# Side-chain replacements in a minibinder against an Akkermansia bifunctional nuclease family protein

The target was a bifunctional nuclease family protein, or possibly one domain of it, from an unclassified Akkermansia.

Target sequence: MPDPGTFSIPVRVVALLPTPAGCATFFAPVDGEGKTVVIFIDSAVGAFINLHLSGQVIPRPMTHHLMRDMMKGMGIRLRGSCIVRSEKGIYYCRMIVEMENEISERKVLELDSRPGDALAMSLLEGCPFTIRSDIWSDMEDVTDKLQEIRKSSPDGEGPDFF

Starting binder sequence: MKILGVEVELLEDGSLELEFGDVDEDEIEKIKEEVRKIIDKKKASASLLVFVQKNGKWTITVYIPKEEAEKILKS

The two are predicted to dock like this:
């Protein structure tokens, strides 16, 4: 069992809510029942993630599709992403990118990224998106707020995505 | 200027570069965390860290974008 000091919590998107201030992106732990947290991301990135998660057909490659395809063409893979810092309401995310199995050289990148961009790329790659435990512990529990939003829909189980 | 014994190089695009050569694998996390402590104290950010292994040794390169460079260069 890892030391309880610092570790990464894998999370999944459970709802997206567009607002005038950005896209409210709701996360819950992948591995269990716990609190729900919210991060506001850029509205355009939120719209992309919404299209992806709702399974809608996108006829032209969007920016994150181009990033994925460039990485694939160069033989590199996103291994995972982690939110590692929070300052003054800004979240800093790190993306771990690695060159696939080259015999003579191993190359790894750690990229600074906005949470929304890292989330989009992690969803496209199918790799973990995580929050470091010390940051997670400081985030507000919005479980009840999300439940209230869902109850406001006509059938009491409003859509998770828009 | 030097950080952790290496020169901070100003690149033509205005970004900064630090390079740690001949690093053993068990030193990587220590160097990474010490660099990030110094950058965080300057209220700056690195946009990219590159880790290359060749012949059993690692090279770590840290890039600080132009927009963050003044925060690092201030003494």
């Amino acid at each position: 069992m890892p030391d309880p000091g610092t570790f990464s919590i894998p999370v999944r998107v459970v709802a997206l809510l567009p607002t005038p201030a950005g896209c409210a992106t709701f996360f819950a732990p992948v591995d269990g029942e716990g609190k729900t947290v919210v991060i506001f991301i850029d509205s355009a990135v939120g719209a992309f993630i919404n299209l992806h998660l709702s399974g809608q057909v996108i006829p032209r490659p969007m920016t994150h599709h181009l990033m994925r395809d460039m990485m694939k063409g160069m033989g590199i893979r996103l291994r995972g992403s982690c939110i590692v810092r929070s300052e003054k309401g800004i979240y800093y995310c790190r993306m771990i990118v690695e060159m696939e199995n080259e015999i003579s050289e191993r190359k790894v990148l750690e990229l600074d990224s906005r949470p929304g961009d890292a989330l989009a790329m992690s969803l496209l790659e199918g790799c973990p998106f995580t929050i470091r435990s010390d940051i997670w512990s400081d985030m507000e529990d919005v479980t009840d707020k999300l439940q209230e939003i869902r109850k406001s829909s006509p059938d009491g189980e409003g859509p998770d995505f828009f | 200027m030097k950080i952790l014994g290496v020169e901070v190089e100003l690149l033509e695009d205005g970004s900064l570069e630090l390079e740690f050569g001949d690093v053993d694998e068990d030193e990587i996390e220590k160097i990474k965390e010490e660099v990030r402590k110094i950058i965080d104290k300057k209220k700056a950010s690195a946009s990219l860290l590159v880790f290359v292994q060749k012949n059993g040794k690692w090279t770590i390169t840290v890039y600080i974008p132009k927009e963050e460079a003044e925060k690092i260069l201030k003494s």

All structures were predicted, and all changes in binding were computed from them rather than measured.

(1) The first candidate, carrying S45V and L49F, scored above the starting design. In a binder loop, S45 had hydrogen-bonded to target R85, whereas V45 lay against target Y92 and D112. Position 49, on the binder's third strand, kept its backbone hydrogen bond to target E110. The new loop packing may have outweighed the lost hydrogen bond, although neither replacement was tested alone. This candidate became the parent.

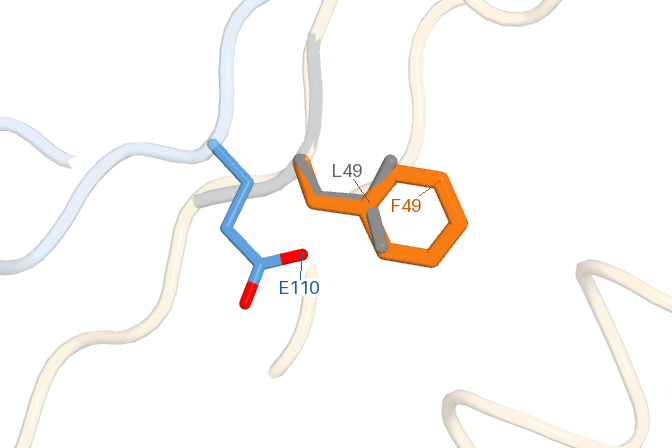
L49F beside target E110, with the old side chain in gray, the new one in orange and the target in blue. These views use one predicted model apiece and draw its polar contacts as dashes; only those that persist from model to model count as bonds in the text.

(2) Together, K37Y, F49L and K54F were predicted to weaken binding greatly. The three positions kept their respective contacts with target M1, E110 and E105. On the binder's first helix, however, R36 and D40 lost their salt bridges to target E110 and R85, and R36 left target R94 for the vicinity of the similarly charged R132. The cost may have been indirect, and could not be traced to one replacement.

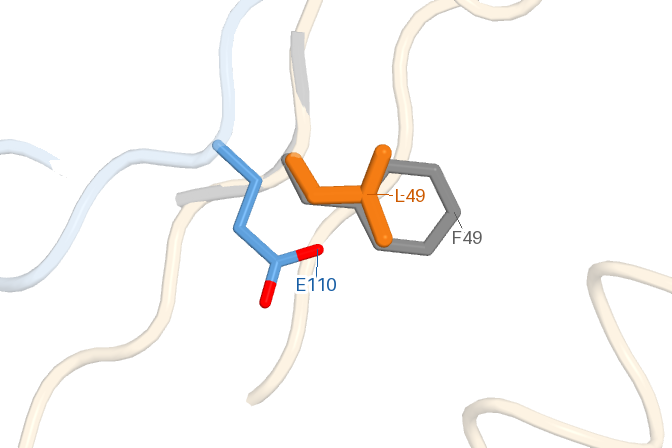
F49L shown with target E110.

(3) The combination of E33R, D40G and F51L scored below the parent. Helix positions 33 and 40 gave up their contact with target P2 and salt bridge to target R85, respectively, and binder A44 lost its hydrogen bond to R85. On the third strand, L51 preserved backbone pairing with target V108, but not the phenyl ring's packing against V108 and E110. Any of these losses could have contributed, as could glycine's low helix propensity.

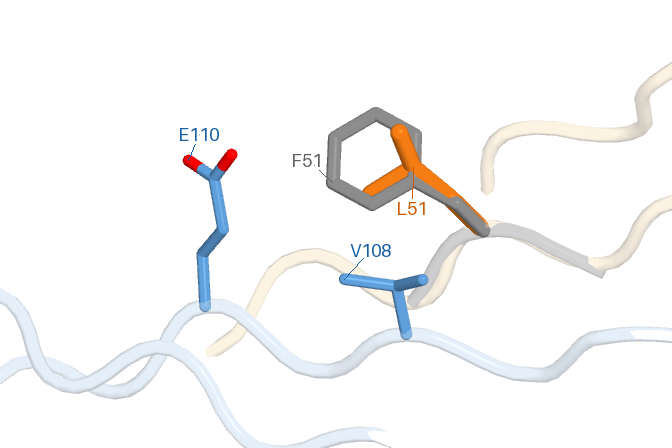
F51L with target V108 and E110.

(4) F49L with K57L was predicted to be tolerated, and the parent was retained. L49 maintained the backbone bond to target E110, while position 57, on the fourth strand, made no persistent target contact in either form. This suggested that a ring at 49 was dispensable here, pointing tentatively to V45 for the gain in candidate 1 and to K37Y or K54F for the loss in candidate 2.

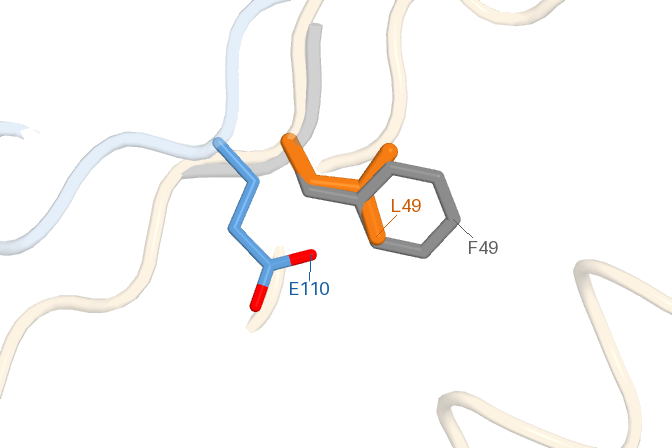
The F49L replacement next to target E110.

(5) A candidate bearing A46T and L48H scored far below the parent. Loop position 46 only grazed target D112, before and after. On the third strand, L48 had rested against target L109 and L111, while H48 reached only L111. Histidine may have fitted this surface poorly, or branched threonine may have strained the loop, but the small contact change did not explain so large a drop.

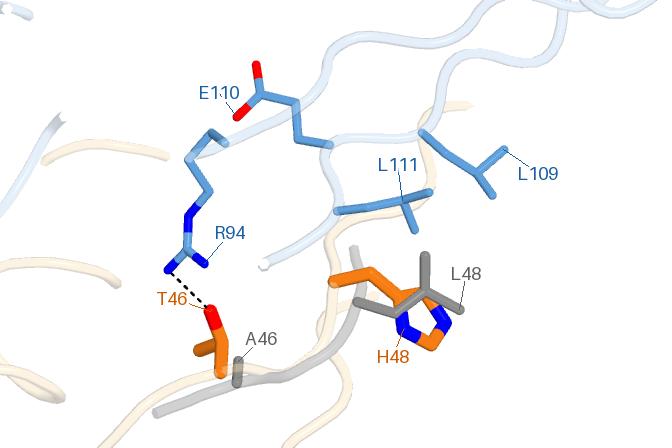
L48H and A46T with target R94, L109, E110 and L111.

(6) Pairing D40E with L48E was predicted to be severely damaging. In the parent, D40 formed a salt bridge to target R85, and L48 covered target L109 and L111. The candidate could not be placed reliably on the target, so its contacts were unknown and neither glutamate could be singled out.

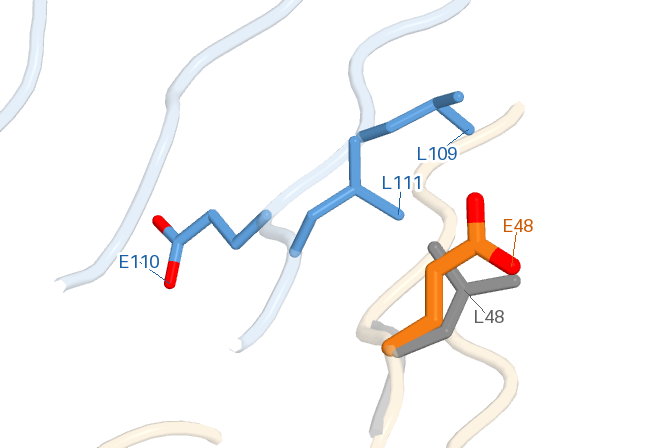
L48E overlaid on the parent's pose, with target L109, E110 and L111.

(7) The helix replacements I39L and D40I were predicted to strengthen binding. I40 packed against target R85 in place of the salt bridge, and L39 brushed the same residue. Binder R36 left target R94 and E110 and hydrogen-bonded to the backbone of V84, near R132, while binder E33 gained a salt bridge to that arginine. Arginine has a hydrocarbon stem as well as a charged tip, which may explain why R85 suited a nonpolar neighbor. Both replacements were carried forward.

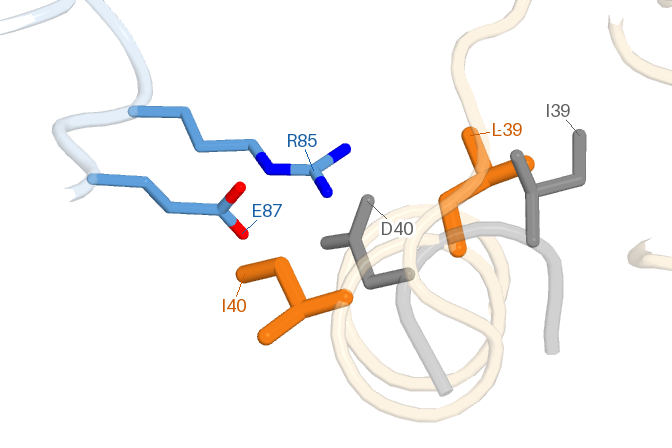
D40I and I39L with target R85 and E87.

(8) With L10V, E29M and V52I, the candidate scored level with the parent and was not adopted. Position 10, on the first strand, had no stable target contact, and I52 lay against target K107 as valine had. M29 lost the contacts with target M1 and P2, and binder R36 lost a salt bridge to target D134, suggesting that these interactions contributed little.

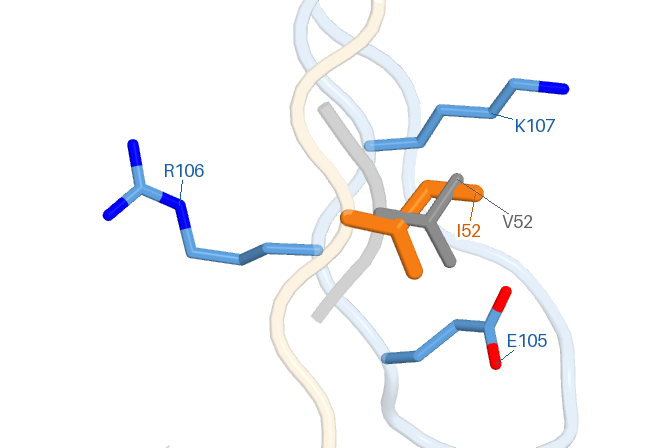
V52I alongside target E105, R106 and K107.

(9) Introducing K32R, F51V and Q53M was predicted to weaken binding sharply. Helix residue R32 retained the salt bridge to target E110, and M53 added side-chain contact with target R106, which binder W58 no longer touched. V51 kept its backbone bond but lost the packing against target V108 and E110. As in candidate 3, removal of the ring at 51 was a plausible cause, though not an isolated one.

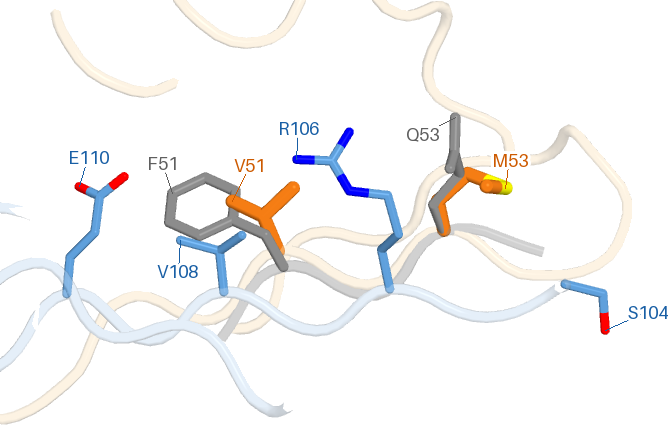
F51V and Q53M with target S104, R106, V108 and E110.

(10) R36W plus L48M scored below the parent. Binder R36 had hydrogen-bonded to the target V84 backbone, lain against R132 and formed a salt bridge with D134; W36 offered only packing against V84 and R85. M48 kept contact with target L111 but not L109. The loss of arginine's polar interactions was a reasonable explanation, although methionine's share remained unknown.

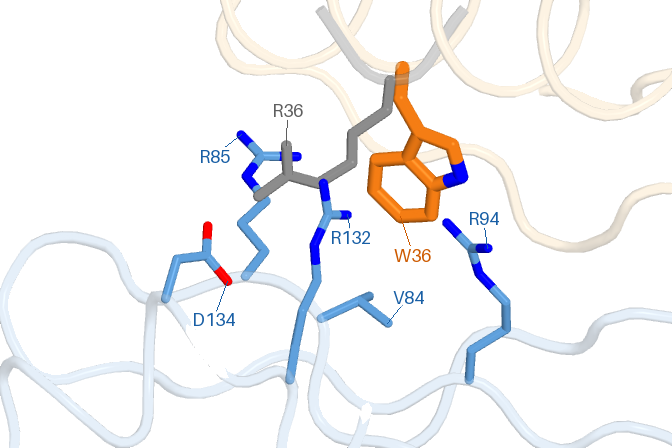
R36W among target V84, R85, R94, R132 and D134.

(11) The strand replacements L48I and F51Y were predicted to be tolerated, leaving the parent in place. Y51 preserved the packing against target V108 and E110 and added a hydrogen bond to E110, without evident net benefit. I48 touched only target L111, while binder V50 picked up L109. The result was consistent with a preference for an aromatic ring at 51.

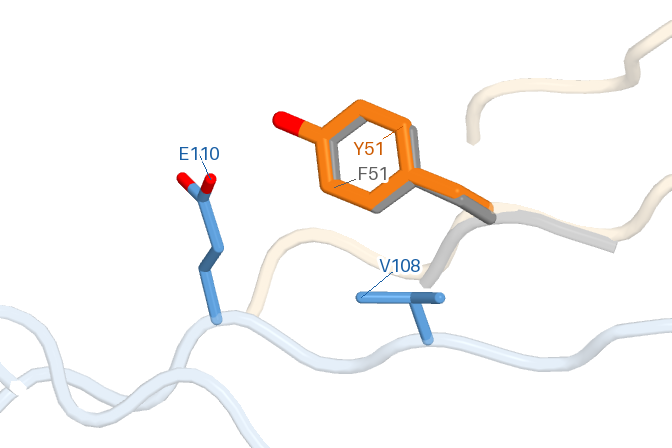
F51Y with target V108 and E110.

(12) The candidate containing E29F and F51N scored far below the parent. Binder E29 had contacted target M1 and P2, and F51 had covered target V108 and E110, but no dependable arrangement emerged for the new complex. Because position 29 had already accepted methionine, the small, polar asparagine at 51 was the likelier cause.

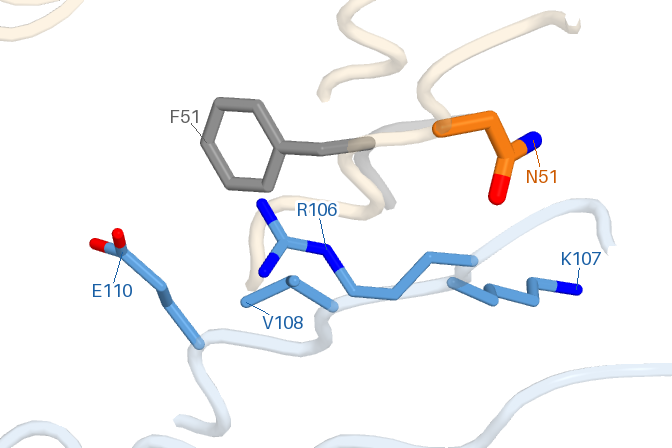
F51N with target R106, K107, V108 and E110.

(13) E27D and K32R, both on the first helix, were predicted to be damaging. Position 27 had no lasting target contact with either side chain. R32 kept the salt bridge to target E110 and, unlike lysine, was not close to the positive target R94. These contacts did not account for the decline.

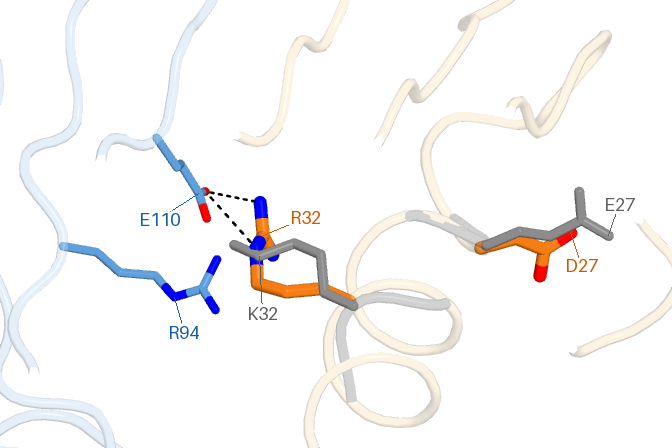
K32R and E27D with target R94 and E110.

(14) Combining V45Y, F49D and K54Y was predicted to weaken binding substantially. In the parent, V45 met target Y92 and D112, F49 lay against target R94, and K54 formed a salt bridge with target E105. The candidate's placement was too uncertain to assign new contacts. Aspartate, a poor strand former, may have disturbed pairing beside the acidic target E110, but either tyrosine could also have contributed.

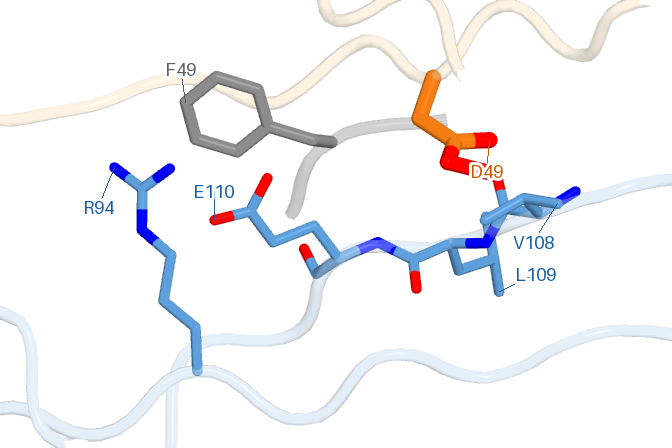
F49D with target R94, V108, L109 and E110.

(15) A candidate with E29D and K43S scored about the same as the parent and was not kept. The shorter D29 no longer held contact with target M1 and P2, again suggesting that the target's N terminus mattered little. Loop position 43 remained in only marginal contact with target R85.

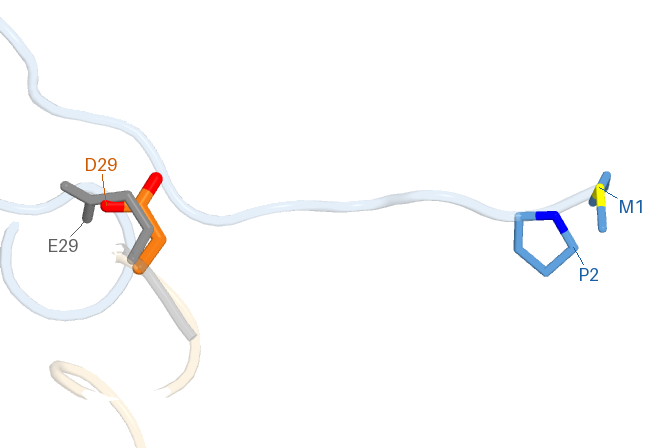
E29D with target M1 and P2.

(16) Together, E29M, L48E and Q53E were predicted to be advantageous, and this candidate became the parent. M29 exchanged contacts with target M1 and P2 for a glancing one with D3. E48 touched target L111 but not L109, and E53 retained backbone pairing with target R106. Added negative charge may have complemented target R106 and K107, although no new salt bridge appeared and the contacts left the gain unexplained. L48E had also been present in candidate 6, so its effect probably depended on the surrounding sequence.

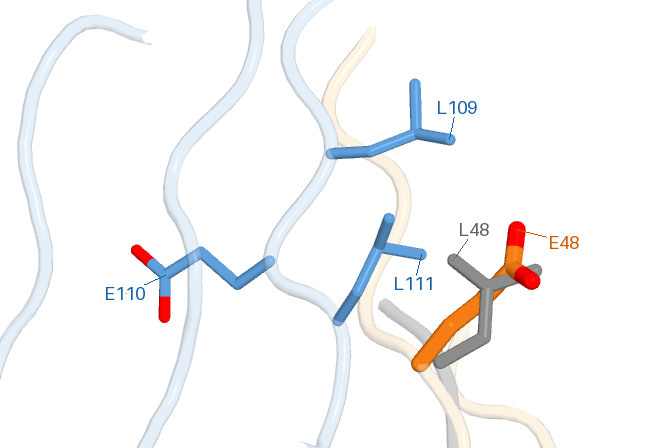
L48E with target L109, E110 and L111.

(17) E33D with I40D scored far below the parent. D33 lost the salt bridge to target R132 and lay against M1 and P2 instead, while D40 scarcely reached target R85. Binder R36 also lost its hydrogen bond to target V84 and its packing against R132, and binder F49 parted from target R94. The two aspartates appeared to loosen the helix's hold, though their effects were not separated.

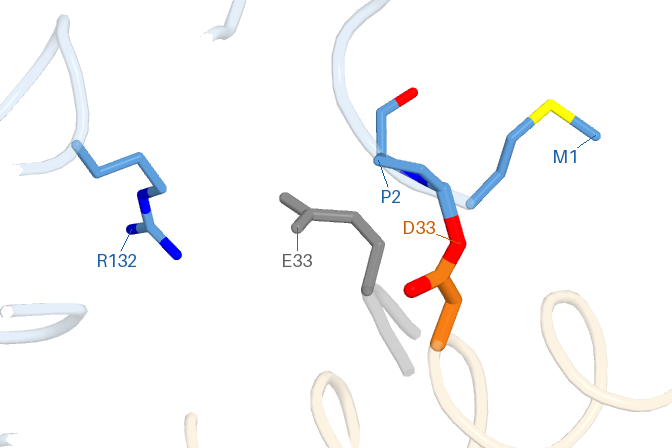
E33D with target M1, P2 and R132.

Candidate 16 was the best design overall, carrying E29M, I39L, D40I, S45V, L48E, L49F and Q53E. It scored far above the starting design, and its interface was predicted with confidence.

Final binder sequence: MKILGVEVELLEDGSLELEFGDVDEDEIMKIKEEVRKILIKKKAVASEFVFVEKNGKWTITVYIPKEEAEKILKS

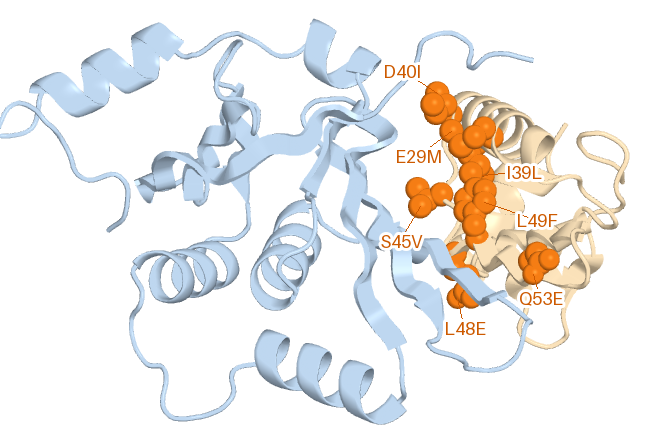
The final complex, with the target in pale blue, the binder in pale orange and side chains differing from the start as orange spheres.

The predictions favored a binder strand whose positions 47, 49, 51 and 53 paired through the backbone with target D112, E110, V108 and R106. Along it, they favored an aromatic ring at 51 over target V108 and E110, with valines at 50 and 52 against target K107 and nearby W58 against R106. Position 49 accepted leucine or phenylalanine, and position 48 accepted leucine, isoleucine or, in one context, glutamate. Elsewhere, the preferred binder had V45 against target Y92, nonpolar I40 against target R85, K32 and E33 forming salt bridges to target E110 and R132, and R36 bonding to the target V84 backbone. Judged from combined replacements, the predictions argued against a nonaromatic residue at 51, arginine at 32, tryptophan at 36, histidine at 48, and aspartate at 33, 40 or 49.